The target is the flagellar export protein FliJ.

Target sequence: MEQATLDALYAVRKNELESVEQVFREVVGLEQEAECALVAAQQRIVTERNAAIDAQSDDQAVEAFSAWLPSGQKAVREAEAQRQRIGMDRDCVHAALLDAQAALSVVERLQEDAVEEHKRKALKVEQILLDECAMRPKLTS

Starting binder: MAELLRRLDELRDLRDRVAVDESLHQPAAFVNRIYAASELVDEALQGAEGSDGDDAEGYRRIAESAEQVFREFVELYRRARRARQ

The two are predicted to dock like this:
């Protein structure tokens, strides 16, 4: 395969890999945000419960906690579902990343093989020329 | 599911005791009971989501029963508050 063709293919595969790498970084960032949101929702329930337990709380504190608590629990369930959805997206993009890495590696191997073949042919031509010089008969003694 | 049913029975027994024993009417205690009932609803709903058929229906029944106990604890709290003025 021509060197120019291999170099063009390398550029295509490299651009594809870089695009998938960017998507992967974005999804990892979204996953981190979803995990933080889940932890914050869980922590808010702990904080609201402890505030309502205070022995110095007025009688309205229990009512406020009971009215809020179902929405707090819903927020936790929604955050868990969101983390799971993003985790599935991350798995898909990770598989695409591995495919793109493999595709680039194939082209890199072909480039390496082409370089080694060029070197081998050049050495063979040099040996042929040296052999032709050695086979010339001497005219003098 | 057996563990959730045991917790539901415990909450029902507690509700019945709270209904007749004014020494159990401290506001902080009601927070803990309301939270425990709400936690049971949430765990039962998660069990239903992860199950199918008869198991999923069993979990939904637990969630409905725990929701009723949640409402009963809130009402008992309201009655206790009105009694204090």

All structures are predicted, and binding effects are computed from them rather than measured.

## Mutant 1

Problem: In the starting binder, Ile34 touches target Ser66, and Tyr35 lies against target Ile45, Arg49, Phe65 and Leu69. Tyr77 contacts target Asp59 and Val62, while Arg81 pairs with target Glu63. What do Ile34→His, Tyr35→Trp, Tyr77→Asn and Arg81→Lys do together?

Solution: Computed binding goes down sharply, with no reliable placement on the target. Disrupted hydrophobic packing is plausible, but no single swap can be blamed.

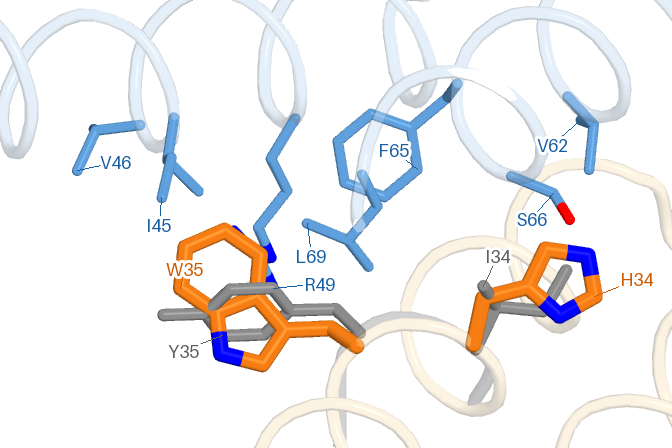
Tyr35→Trp and Ile34→His near target Phe65, Ser66 and Leu69, with old side chains gray, new ones orange and target residues blue. In every panel, a dashed line is a polar contact in that particular model; the text follows the consensus of the predictions, so the two can differ.

## Mutant 2

Problem: Binder Pro27 grazes target Val62, Ala28 rests on target Ile53, and Arg81 contacts target Asp59 and Glu63. What follows from Pro27→Thr, Ala28→Glu and Arg81→Lys?

Solution: A large predicted loss follows, and the binding mode becomes uncertain. Placing a charge against hydrophobic Ile53 may contribute.

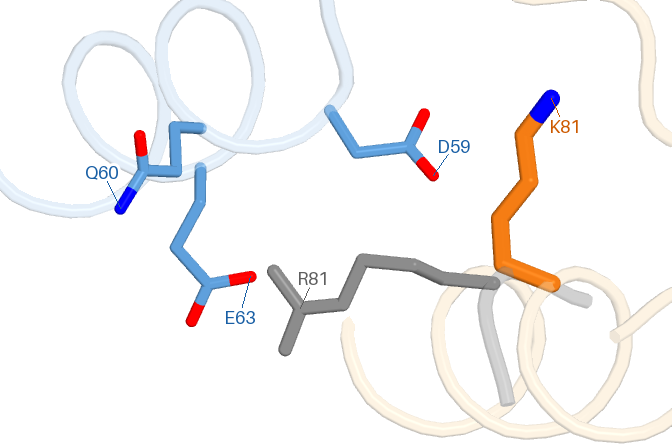
Arg81→Lys near target Asp59, Gln60 and Glu63.

## Mutant 3

Problem: Binder Asn32 hydrogen-bonds to target Arg49. How does Asn32→Lys fare?

Solution: Predicted affinity is lower, and no dependable complex emerges. Lysine probably repels the arginine, whose hydrogen bond it cannot accept.

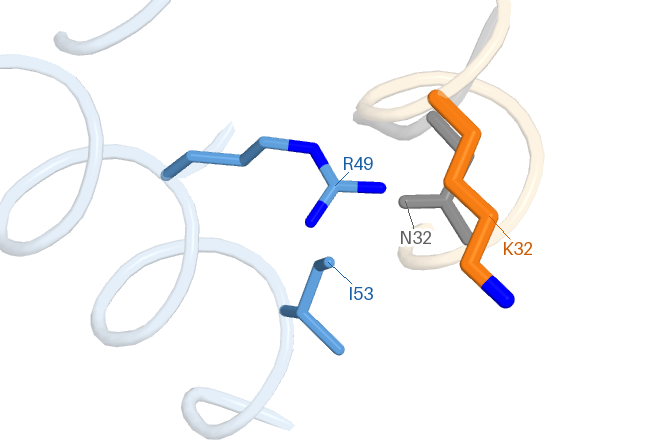
Asn32→Lys near target Arg49 and Ile53.

## Mutant 4

Problem: Ala19, in the binder's first helix, has no consistent target contact. What does Ala19→Ser do?

Solution: It is predicted to be neutral, probably because serine also sits outside the interface. The starting binder remains the best design so far.

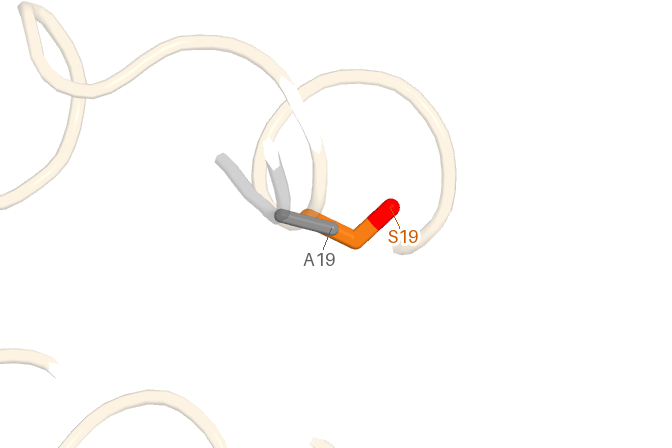
Ala19→Ser, with no target residue nearby.

## Mutant 5

Problem: Binder Pro27 grazes target Val62, and Phe70 covers target Ser66 and Pro70. Tyr77 contacts target Asp59 and Val62, while Arg78 pairs with target Glu63. What happens with Pro27→Gly, Phe70→Leu, Tyr77→Arg and Arg78→Met?

Solution: Predicted affinity is far lower, and the binder's position is unresolved. Losing two aromatic rings and a salt bridge may be responsible.

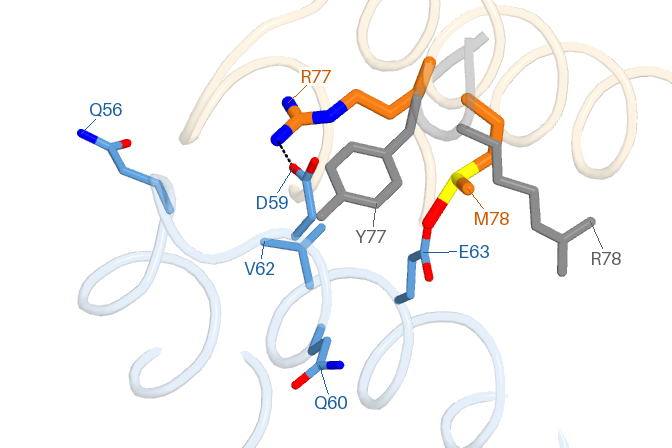
Tyr77→Arg and Arg78→Met near target Asp59, Val62 and Glu63.

## Mutant 6

Problem: Pro27, early in the binder's second helix, only brushes target Val62. What is the effect of Pro27→Gln?

Solution: Computed binding goes up, making this the best design so far. Glutamine packs against Val62 and hydrogen-bonds to the target backbone at Ala52, suggesting that its reach and amide tip suit this site.

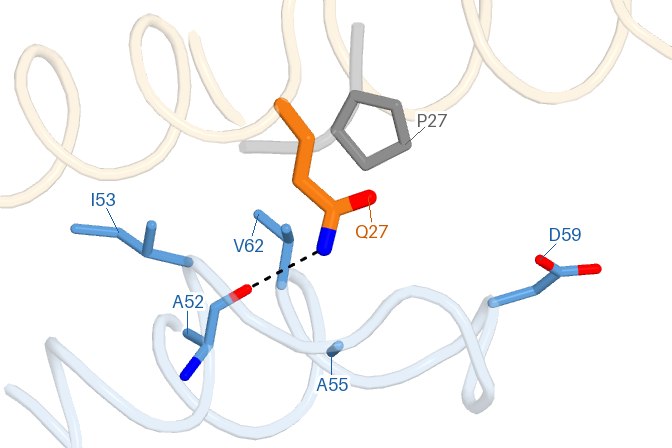
Pro27→Gln near target Ala52, Ala55 and Val62.

## Mutant 7

Problem: Binder Val31 nestles among target Ala52, Ile53, Val62 and Phe65. How does Val31→Met fare?

Solution: It is predicted to be strongly deleterious, with no trustworthy pose. This hydrophobic pocket probably lacks room for a longer side chain.

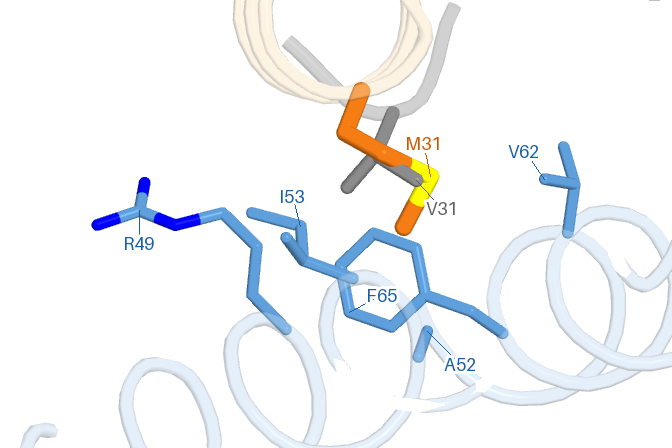
Val31→Met near target Ala52, Ile53, Val62 and Phe65.

## Mutant 8

Problem: Binder Gln27 bonds to the backbone of target Ala52 and touches target Val62. What does Gln27→Thr do?

Solution: Computed binding goes down steeply. Threonine instead packs against target Gln56 and bonds to its backbone, apparently a poor substitute for glutamine's contacts.

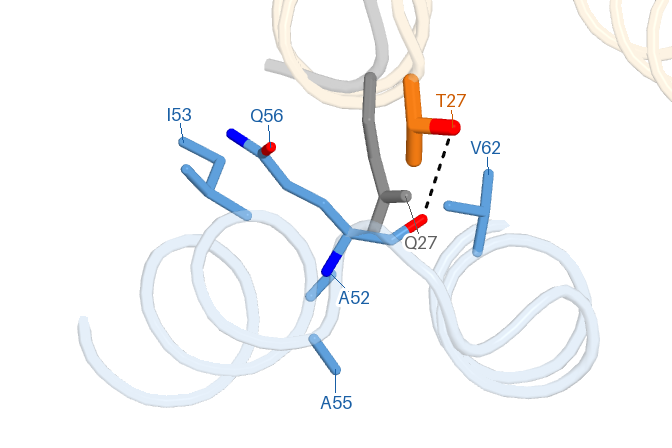
Gln27→Thr near target Ala52, Gln56 and Val62.

## Mutant 9

Problem: Binder Gln27 contacts target Ala52 and Val62, Ser38 touches target Leu69, and Phe70 covers target Ser66 and Pro70. What comes of Gln27→Pro, Ser38→Ala and Phe70→Tyr?

Solution: Predicted affinity is about unchanged, and the swaps are not kept. Proline loses glutamine's hydrogen bond, but Ala38's backbone bonds to target Gln73 and Tyr70 bonds to the target backbone at Ser66, perhaps compensating.

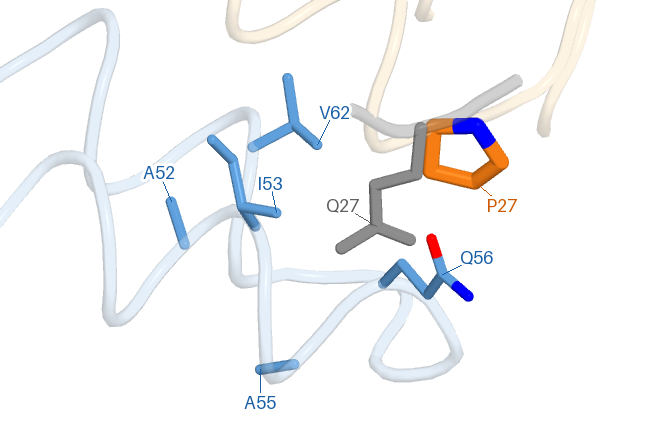
Gln27→Pro near target Ala52 and Val62.

## Mutant 10

Problem: Binder Ser38 touches target Leu69, Phe70 covers target Ser66 and Pro70, and Tyr77 contacts target Asp59, Val62 and Glu63. How do Ser38→Gly, Phe70→Met and Tyr77→Phe fare?

Solution: They bring a predicted gain, and all are carried forward. Gly38's backbone bonds to target Gln73, Met70 touches Ser66, and Phe77 keeps Val62 while losing the hydrogen bond to Asp59. Binder Ile34 now reaches target Phe65, so smaller side chains may let the helices settle closer.

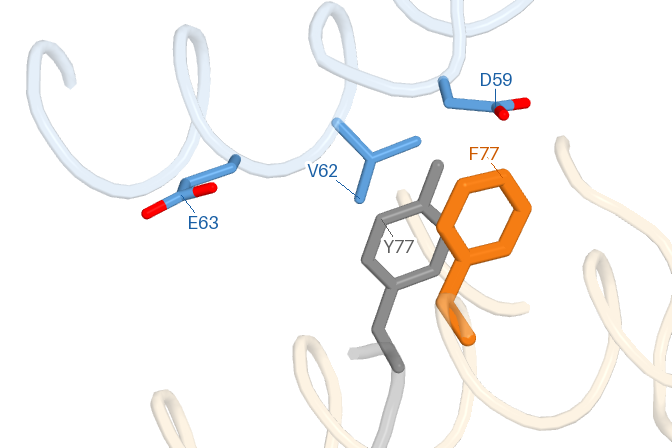
Tyr77→Phe near target Asp59, Val62 and Glu63.

## Mutant 11

Problem: Binder Gln27 now bonds to the target backbone at Ala52 and Ala55, Ala28 touches target Ile53, and Asn32 bonds to target Arg49. What do Gln27→Thr, Ala28→Tyr and Asn32→Tyr do?

Solution: Predicted affinity is much lower. Both tyrosines pack against Ile53, but the hydrogen bonds from positions 27 and 32 disappear. Gln27→Thr, a large predicted loss alone, may explain much of this.

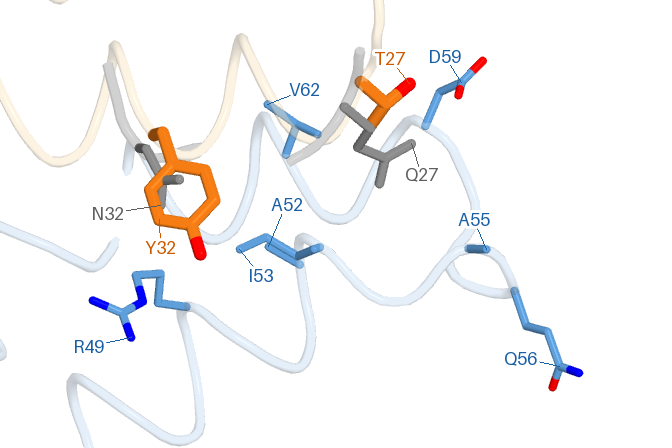
Gln27→Thr and Asn32→Tyr near target Arg49, Ala52 and Ile53.

## Mutant 12

Problem: Binder Tyr35 touches target Ile45, Arg49, Phe65 and Leu69, and Gln46 touches target Arg77. Binder Glu67 has no steady partner, while Arg78 pairs with target Glu63. What follows from Tyr35→Leu, Gln46→Arg, Glu67→His and Arg78→His?

Solution: The set is predicted to be beneficial and becomes the best design so far. Leu35 retains Phe65 and Leu69, Arg46 adds a salt bridge to target Glu80, His67 stays unengaged, and His78 hydrogen-bonds to Glu63. The new charge pair may help, though no mutant isolates it.

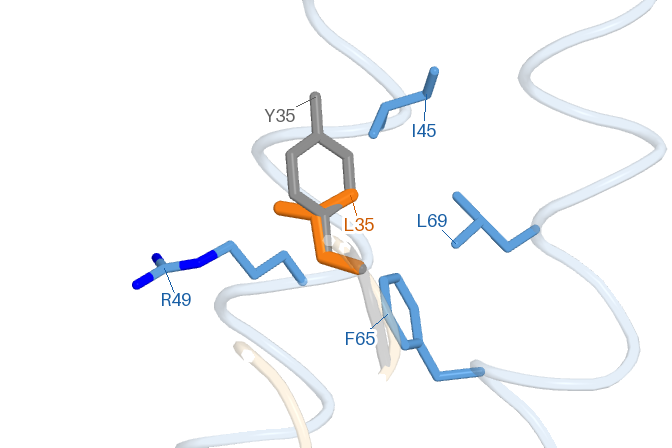
Tyr35→Leu near target Ile45, Arg49, Phe65 and Leu69.

## Mutant 13

Problem: Binder Val31 sits against target Arg49, Ala52, Ile53 and Phe65. What is the effect of Val31→Gln?

Solution: The predicted loss is large, and no convincing complex forms. Like methionine, glutamine is probably too long here, and it also brings polarity into a largely hydrophobic pocket.

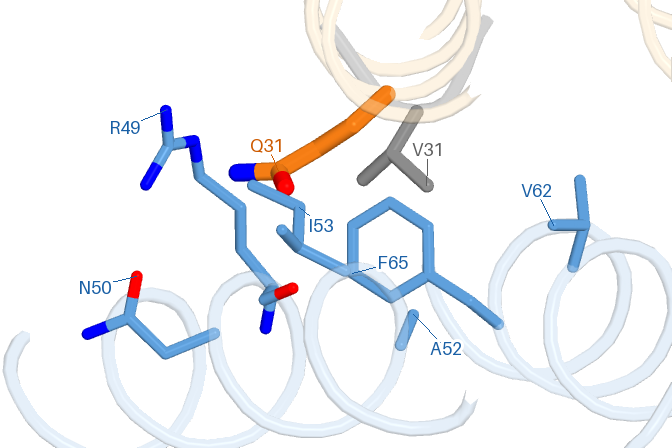
Val31→Gln, overlaid on the earlier pose, near target Ala52, Ile53 and Phe65.

## Mutant 14

Problem: Binder Asn32 bonds to target Arg49, Glu39 grazes target Gln73, and Arg81 brushes target Gln56 and Asp59. What happens with Asn32→Tyr, Glu39→Tyr and Arg81→Asn?

Solution: Computed binding goes far down. The binder adopts a different pose, with Tyr32 on target Leu98 and Asp99. Losing the Arg49 bond may help unseat it.

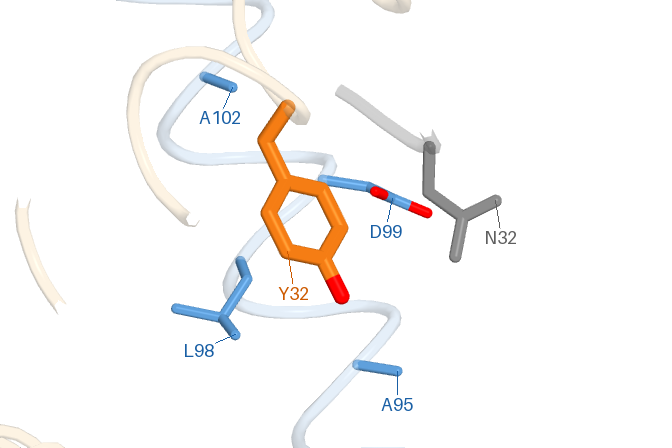
Asn32→Tyr near target Leu98 and Asp99, with the earlier binder overlaid on the mutant's pose.

## Mutant 15

Problem: Binder Gln27 bonds to target Ala52 and Ala55, while Ile34, Leu35 and Met70 together cover target Phe65, Ser66, Leu69 and Pro70. How do Gln27→Lys, Ile34→Tyr, Leu35→Tyr and Met70→Arg fare?

Solution: They are predicted to be highly deleterious, leaving the binder without a clear placement. Added bulk and charge may disrupt the central packing.

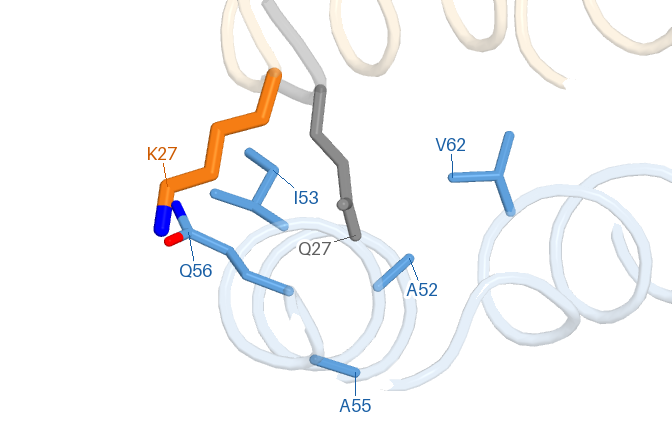
Gln27→Lys, overlaid on the earlier pose, near target Ala52, Ala55 and Val62.

## Mutant 16

Problem: Binder Gln27 bonds to target Ala52 and Ala55, and Leu35 touches target Phe65 and Leu69. Gly38 bonds to target Gln73, while binder Ala48 lacks a steady contact. What do Gln27→Lys, Leu35→Tyr, Gly38→His and Ala48→Asp do?

Solution: Predicted affinity is far lower. Lys27 gains a salt bridge to target Asp58, Tyr35 reaches target Ile45, and His38 lies against target Leu69, Pro70 and Gln73. However, binder Asn32, Ile34 and Met70 lose contacts, so bulk at 38 may wedge the helices apart.

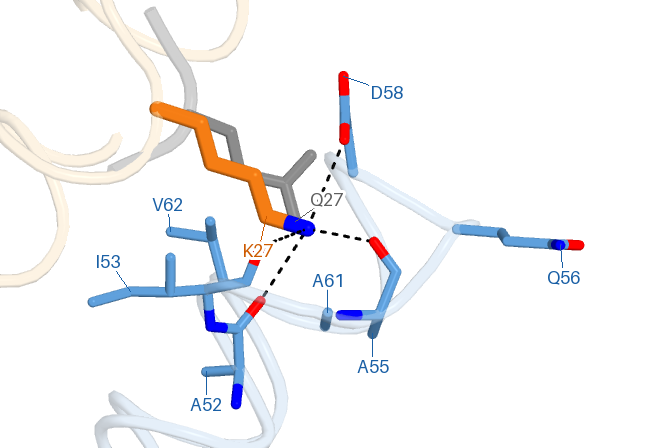
Gln27→Lys near target Ala52, Ala55 and Asp58.

## Mutant 17

Problem: Binder Gln27 bonds to target Ala52 and Ala55, and Leu35 touches target Phe65 and Leu69. Phe77 rests on target Val62, while His78 bonds to target Glu63. What comes of Gln27→Asn, Leu35→Tyr, Phe77→Tyr and His78→Arg?

Solution: Computed binding goes down. Tyr35 regains target Arg49, Tyr77 its bond to target Asp59, and Arg78 its salt bridge, but Asn27 merely brushes Val62. Its amide may fall short of the target backbone, though the other swaps could also contribute.

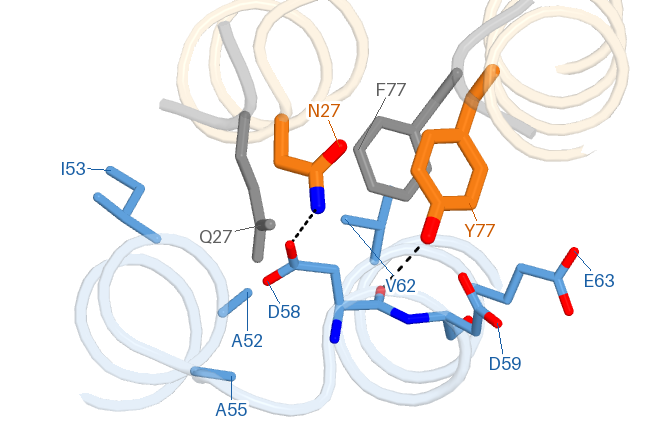
Gln27→Asn and Phe77→Tyr near target Ala52, Asp59, Val62 and Glu63.

## What the predictions favor

Mutant 12 is the best design overall, with far higher predicted affinity than the start. It carries Pro27→Gln, Tyr35→Leu, Ser38→Gly, Gln46→Arg, Glu67→His, Phe70→Met, Tyr77→Phe and Arg78→His.

Final binder: MAELLRRLDELRDLRDRVAVDESLHQQAAFVNRILAAGELVDEALRGAEGSDGDDAEGYRRIAESAHQVMREFVELFHRARRARQ

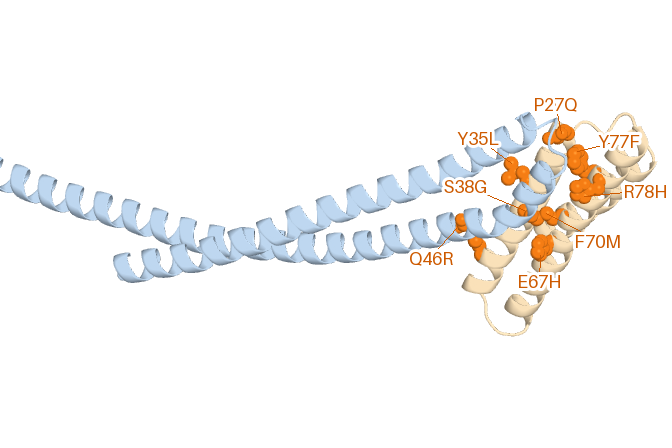
The final complex, with the target pale blue, the binder pale orange and side chains that differ from the start as orange spheres.

The binder's second helix carries most of the interface. The clearest predicted preferences are glutamine at 27 to reach the target backbone, compact valine at 31 against target Ala52, Ile53 and Phe65, and a hydrogen-bond acceptor such as asparagine at 32 facing target Arg49.

More tentatively, combined swaps favor aliphatic residues at 34 and 35 around target Phe65, a tiny residue at 38 beside target Gln73, and arginine at 46 opposite target Glu80. Binder Asp42, never varied, pairs with target Arg77. On the third helix, the predictions lean toward hydrophobic residues at 70 and 77, and a hydrogen-bond donor at 78 for target Glu63.

They argue against longer side chains at 31, threonine at 27, positive charge at 32 and, less certainly, extra bulk at 32, 34, 35 and 38.